Fitting a nanobody to a ChsH2 OB-fold domain protein

A surface that mixes acids, bases and exposed backbone poses an awkward chemical problem. Its polar groups are comfortable in water, so a binder that covers them has to offer replacement partners while also fitting the small nonpolar patches between them. Our site, on a ChsH2 C-terminal OB-fold domain-containing protein from Pseudomonadota, is such a surface, and our binder is a nanobody of 119 residues. Every structure and every verdict on binding here comes from computation, not measurement.

The target sequence is: MIEKPDYPQPFEDEDNAAFLAGWREGKLLLQRSREGGPAFFYPRPICPYTGSTDLIWTEASGRGEIVSFSLITRPNHPSFNEEVPIILAEIALEEGASLLGRVITADPAAVKSKAKVETLPLPEAARYPLPTFRIA

The starting nanobody is: QLQLVESGGGLVQPGGSLRLSCEASGFTFDYYNYYWYRQAPGKQRELVAFISGFGYTEYADSVKGRFTISRDNAKNTVYLQMNSLRPEDTAIYYCAKDFSRGGDVSPYWGKGTPVTVSS

In silico complex, binder last:
Amino acid sequence: MIEKPDYPQPFEDEDNAAFLAGWREGKLLLQRSREGGPAFFYPRPICPYTGSTDLIWTEASGRGEIVSFSLITRPNHPSFNEEVPIILAEIALEEGASLLGRVITADPAAVKSKAKVETLPLPEAARYPLPTFRIA
Amino acid sequence: QLQLVESGGGLVQPGGSLRLSCEASGFTFDYYNYYWYRQAPGKQRELVAFISGFGYTEYADSVKGRFTISRDNAKNTVYLQMNSLRPEDTAIYYCAKDFSRGGDVSPYWGKGTPVTVSS
């Protein structure tokens, strides 16, 4: 198995279980109404665009751009201490959804608004409990 | 002040075409999504078409293959090309803009443009 830091694990519930399971397989899953319309993020039982409760999970491309970001130099959990600064970004996905995601890069100067990003592929993705991105 | 102005509606025969426009004024962000919704008399408002800030599009199944959403960022305008129109497409068509990127249900709305498809 890939050795990984003892990261805090996300709280799993009936709304996010599929999303978390998908990421363990290297997939970024979004929800949408079965009847059509755009994908959305933030796992929930009702589509904000259609009001439908008949939802399906779809795989996103994983591609997007940085909207904004923060550098975290004093994280509250010791698993991050050797990885500071932690780059946490608001990422706008091609599909029109957005999410808060960690960005991994060897080149901090590449982290800027409108920088293109993509989700990490397996096996690298398996290190992280939540969708994690790299500069594309 | 952000405003959305729809235009291009009218009366058209079944099988005909119309092109709706939605002109936005005020500040825009690169990542705003645009939507077309419609509401027929006595029915709930339904999503018709969606375009992301990157040009990614989605459609309601009922219009897929007949309607095309597009955007011209230089003109701050979003279009809905409606082909092969049917009487059930009769509705007031509204343009909407997502205030935040994806999933925020507090959109800005226009006043709507009516479309009637009738013999």

Numbering runs sequentially along each chain, without an antibody scheme. Target residues are always labelled as such, and all others belong to the nanobody.

All three binding loops reach the target in the starting model. In CDR1, D30 pairs with target K114, Y31 lies against target E65, V67 and A92, and Y35 meets target Y49. In CDR2, F54 and Y56 cover a patch around target E94, while E58 pairs with target R32. In CDR3, R101 pairs with target E90 and V105 rests on target P48.

Step 1 is D98R/R101N/G103Y, and relative to the starting design, predicted binding deteriorates. R101 had a salt bridge to target E90 and contact with target V67, while D98 and G103 only grazed the surface. Neutral asparagine cannot keep that bridge, which may contribute, but the variant has no reliable pose from which to read new contacts. The starting design stays.

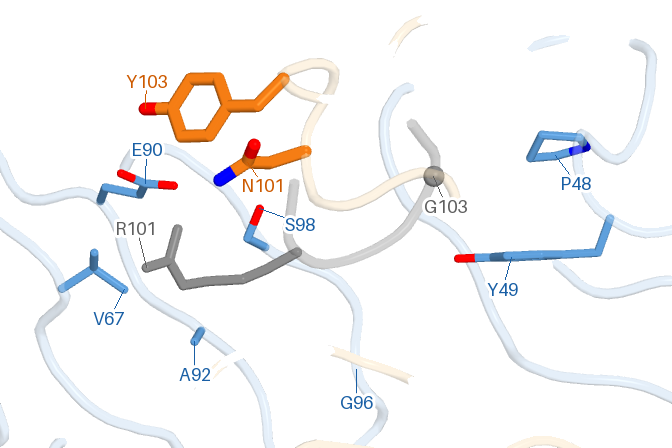
R101N and G103Y overlaid on the earlier pose near target P48, V67 and E90, with old side chains in gray, new ones in orange and target residues in blue. Each close-up shows one of several predicted models, with close polar atoms joined by dashes; the text counts only contacts that most of the models share.

Introduced into the starting design in step 2, F50M/R101I/G103N produces a loss in predicted binding and is dropped. Position 101 again gives up its charge, and a flexible methionine replaces the ring that lay on target P38. Aromatic rings often sit well against proline, so either loss could matter, though the new arrangement is uncertain.

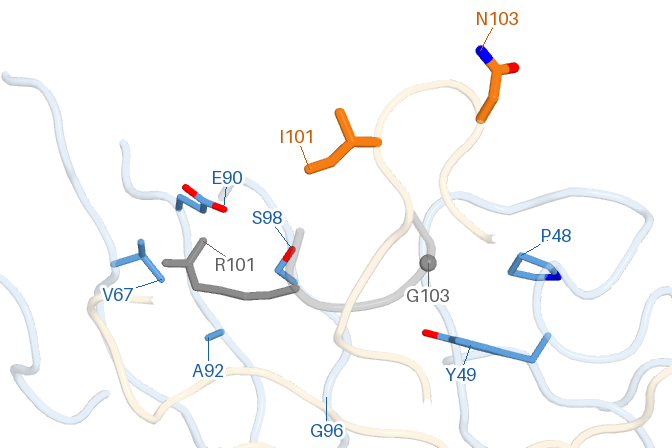
R101I and G103N laid onto the earlier pose, with target P48, V67 and E90.

In step 3, modelled binding strength for F50I/Y56N/D98A seems far lower than for the starting design, which is kept. Two rings go at once, F50 from target P38 and Y56 from target E94 and E95. The smaller replacements probably cover less surface, but the model cannot place this variant with confidence.

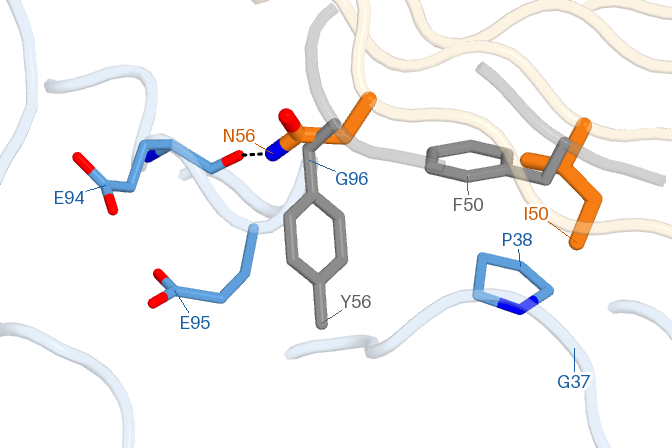
F50I and Y56N beside target P38, E94 and E95.

For step 4, Y31H/N33P/Y35P, predicted affinity is compromised. The original residues hydrogen bonded to target E65, the backbone of target G96 and target Y49, respectively. Proline has no hydrogen bond donor and restricts the backbone, so two of them may distort CDR1. No dependable pose confirms this, and the changes are discarded.

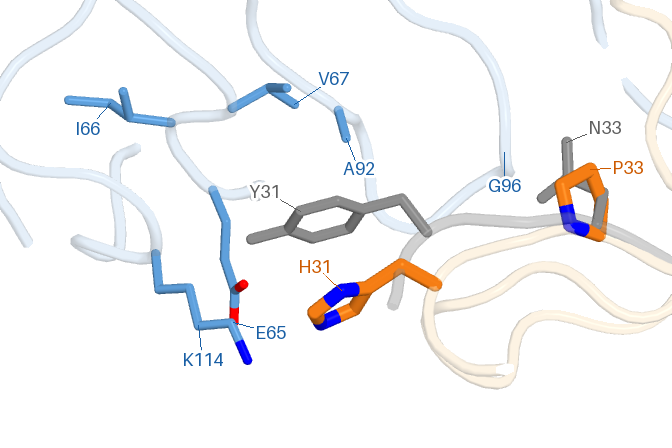
Y31H and N33P superimposed on the earlier pose, near target E65, V67, A92 and G96.

Step 5 brings G53R/F54L, and against the starting design, predicted binding improves. G53 had no lasting contact, whereas R53 forms a salt bridge with target E65 and leans on target A92. F54 covered target E65, A92, L93 and E94, and the smaller L54 sits on target G64, E65 and E94. Y31 also loses its contact with target V67. Giving an acid a positive partner plausibly helps, and leucine may make room for the arginine, but their effects cannot be separated. Both enter the best design so far.

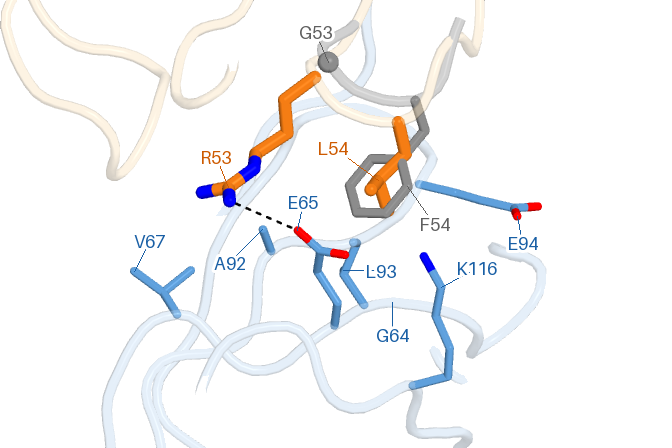
G53R and F54L with target G64, E65, A92 and E94.

Added to the best design so far in step 6, F50M/Y56N lowers predicted binding and is not kept. The rings that met target P38, E94 and E95 are removed again, this time with D98 intact. The new contacts are unresolved, but the result suggests that at least one of these rings matters.

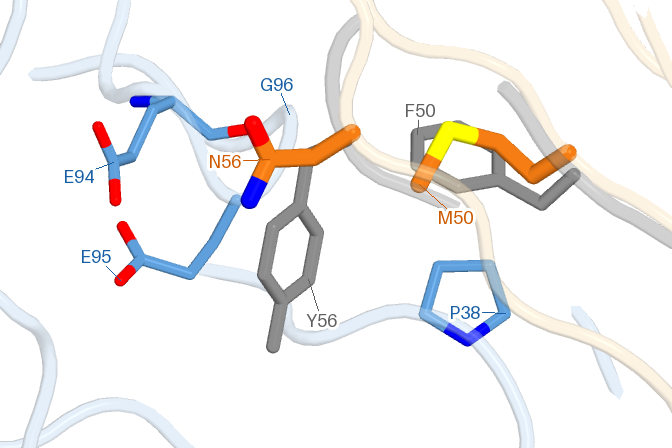
F50M and Y56N next to target P38, E94 and E95.

In step 7, computed binding strength for Y31D/G102I/P107L seems higher than for the best design so far. Y31 no longer had a steady contact, and D31 now forms a salt bridge with target K114. I102 lies against target E90, which glycine only brushed, while position 107 has no regular contact before or after.

The surroundings shift too. L47 trades target P38 for target T50, D61 regains a backbone hydrogen bond with target E35, Y35 loses its hydrogen bond to target Y49, and R53 comes near the similarly charged target K114. The new charge pair and packing may outweigh the costs, and all three changes carry forward.

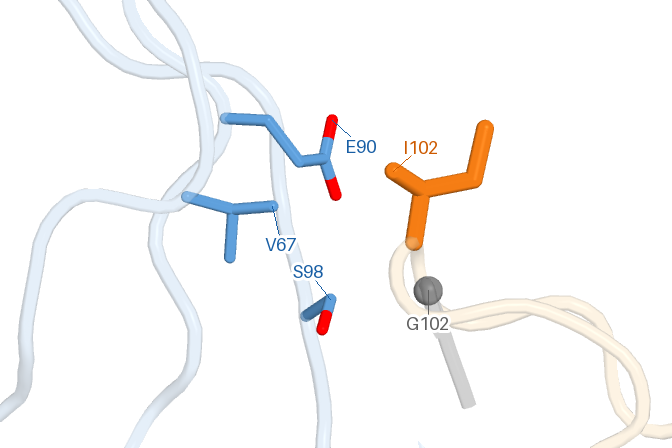
G102I among target V67, E90 and S98.

For step 8, R53Y/E58T, predicted affinity is severely compromised, and the pair is rejected. R53 bridged to target E65, and E58 bridged to target R32 while resting on target G37 and P38. Both replacements are neutral, so losing these charge pairs is a reasonable explanation, although there is no trustworthy pose to inspect.

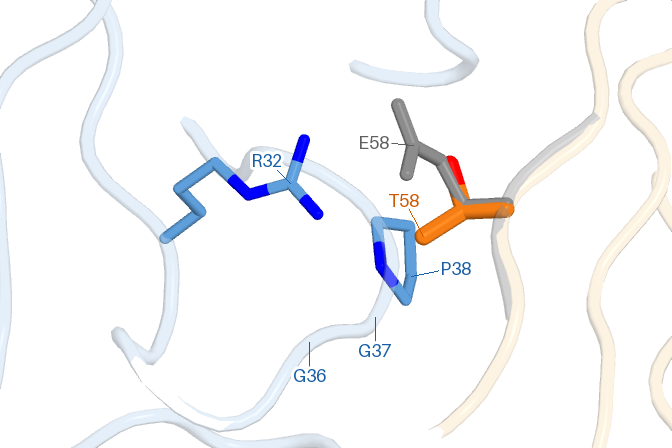
E58T overlaid on the earlier pose beside target R32, G37 and P38.

Step 9 is Y56D/E58D/G103R, and relative to the best design so far, predicted binding deteriorates sharply. Aspartate at 56 would put a negative charge where tyrosine lay on target E94 and E95. D58 keeps its charge but has less reach toward target R32, and R103 adds bulk where glycine skimmed target S98. With the placement uncertain, these remain possible causes. None of the changes is kept.

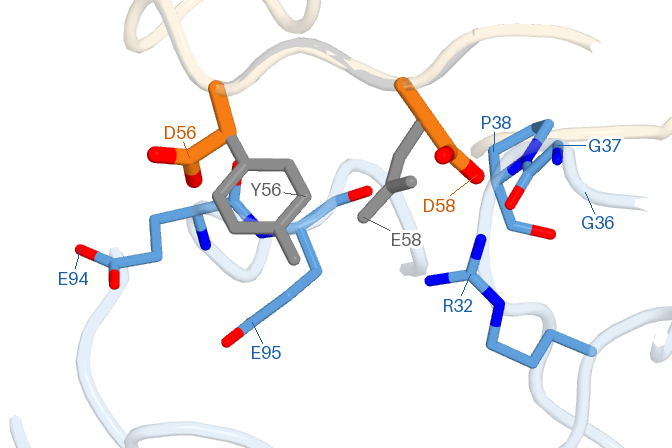
Y56D and E58D laid onto the earlier pose, with target R32, P38, E94 and E95.

Introduced in step 10, N33A/L54Q/I102N produces a large loss in predicted binding. A33 cannot make the side-chain hydrogen bond to the backbone of target G96, and N102 only grazes target E90, where isoleucine had settled. Q54 stays against target E65 and E94 and adds a hydrogen bond to the backbone of target A92. R101 also regains its bridge to target E90, and the G103 backbone bonds to target R44. New polar contacts may do little more than repay the cost of displacing water, and this variant is set aside despite them.

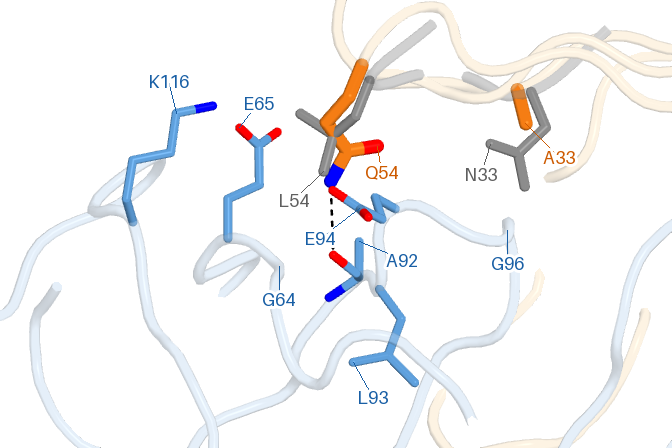
N33A and L54Q near target E65, A92, E94 and G96.

In step 11, modelled binding for Y56N/R101Y seems much weaker than for the best design so far, which stands. Y56 covered target E94 and E95, and R101 lay on target V67. Asparagine may be too small for the first job and tyrosine too rigid for the second, but the model offers no firm placement.

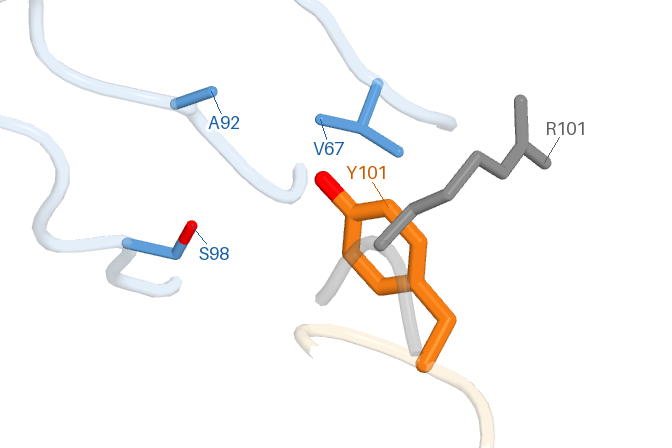
R101Y superimposed on the earlier pose, with target V67, A92 and S98.

For step 12, Y56G/V105D, expected affinity is heavily compromised. Glycine removes the side chain covering target E94 and E95, while aspartate puts a charge where valine touched the nonpolar target P48. Either could be costly, and the resulting pose is too uncertain to say more. Both are dropped.

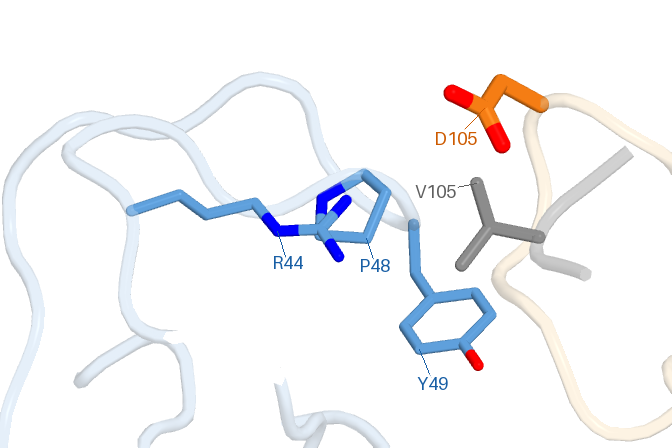
V105D overlaid on the earlier pose near target R44, P48 and Y49.

Step 13 is V105G alone, and relative to the best design so far, predicted binding improves. Glycine only brushes target P48 and Y49, and I102 loses its packing against target E90, but the G103 backbone gains a hydrogen bond to target Y49. The credit belongs to this single change, perhaps because glycine lets CDR3 take a shape that valine hindered. It carries forward.

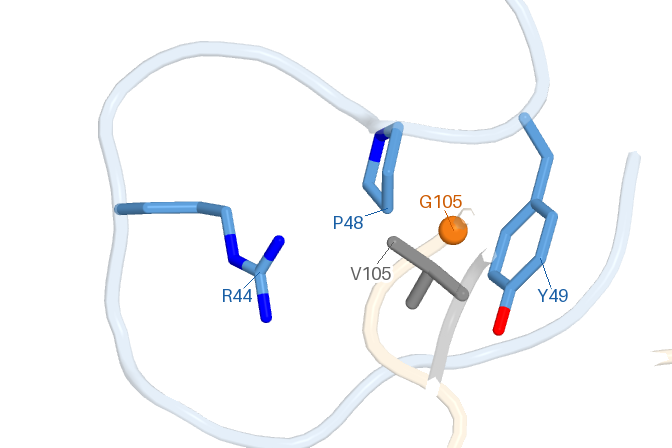
V105G with target R44, P48 and Y49.

Placed in the best design so far in step 14, L54T/Y56H/R101Y causes a large drop in predicted binding and is discarded. Smaller, more polar residues replace the pair covering target G64, E65, E94 and E95. R101 had been lying on target V67, bonding through its backbone to target S98 and making a salt bridge with target E90 that tyrosine cannot reproduce. No reliable pose shows which loss dominates.

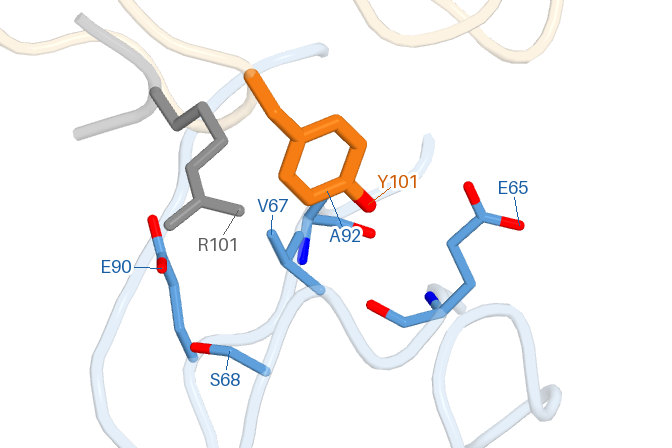
R101Y laid onto the earlier pose among target V67, E90 and A92.

In step 15, computed binding strength for Y35F/L54E/I102R seems about level with the best design so far. F35 rests on target Y49 as tyrosine did, and position 102 makes only glancing contact before and after. E54 sits close to the acids that leucine covered, target E65 and E94, but gains a salt bridge to target K116, so repulsion and attraction may roughly cancel. F50 also slips off target E95. The changes are not adopted.

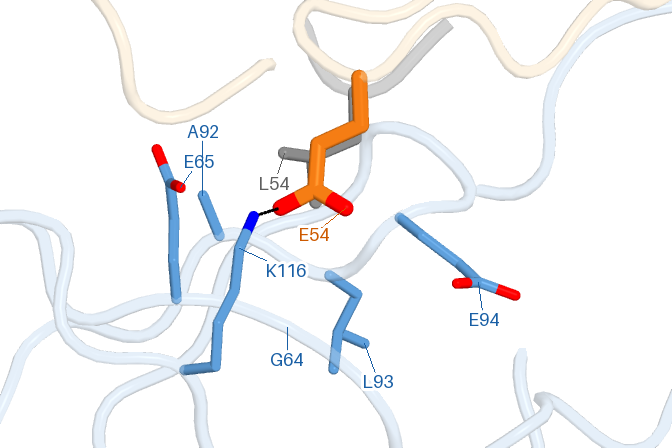
L54E beside target E65, E94 and K116.

For step 16, Y34M/S100G/D104S, predicted affinity is improved, and all three changes are kept. Positions 34 and 100 have no steady target contact in either form. S104, like the aspartate, skims target R44 and P48, and now target Y49 as well. Elsewhere, Y35 recovers its hydrogen bond to target Y49. The changed residues' own contacts do not explain the gain, which may come from loop shape.

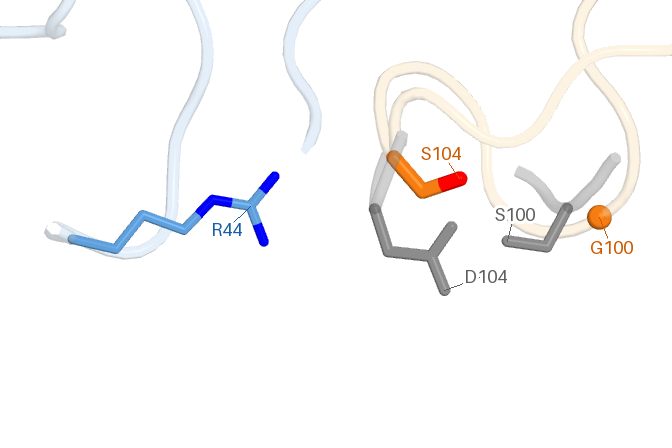
S100G and D104S with target R44.

Step 17 is D30S, and relative to the best design so far, predicted binding is essentially unchanged. D30 by now only grazes target K114, as does serine, probably because D31 supplies the charge partner. L47 gains contact with target G37 and R101 a hydrogen bond to the backbone of target S98, without clear benefit. D30 stays.

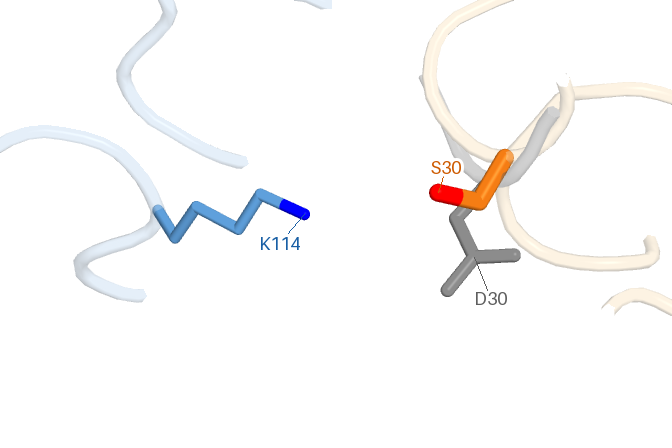
D30S next to target K114.

The best design overall is the one from step 16, which is predicted to bind far better than the start and has a confidently modelled interface. It carries Y31D/Y34M/G53R/F54L/S100G/G102I/D104S/V105G/P107L.

Its sequence is: QLQLVESGGGLVQPGGSLRLSCEASGFTFDDYNMYWYRQAPGKQRELVAFISRLGYTEYADSVKGRFTISRDNAKNTVYLQMNSLRPEDTAIYYCAKDFGRIGSGSLYWGKGTPVTVSS

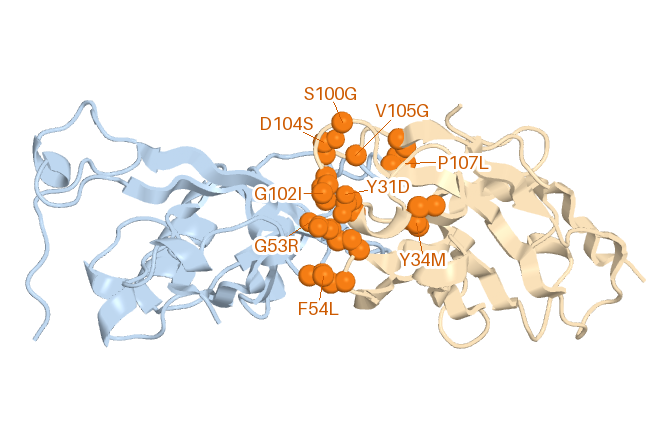
The whole final complex, with the target in pale blue, the nanobody in pale orange and side chains that differ from the start as orange spheres.

For this target, the predictions favor charges matched locally: an acid at 31 for target K114, arginine at 53 for target E65 and glutamate at 58 for target R32. Alongside these they favor aromatic cover, with F50 on target P38 and E95, Y56 on target E94 and E95, and a ring at 35 on target Y49. Leucine suits position 54, although a variant with glutamate there holds level. Exposed target backbone finds polar partners in N33, Y37 and S52, which bond to target G96, Y49 and E94, respectively.

In CDR3 the predictions favor glycine over valine at 105, in a loop whose backbone at 102 and 103 bonds to target S98 and Y49. They also favor keeping R101, which pairs with target E90 in several models but lies on target Y42 in the final one. The changes to avoid are replacing F50, Y56, E58 or R101, removing the N33 side chain's hydrogen bond, and putting prolines at 33 and 35. Every variant that does so is predicted to bind less well, though each carries several changes, so the cost of any one remains an inference.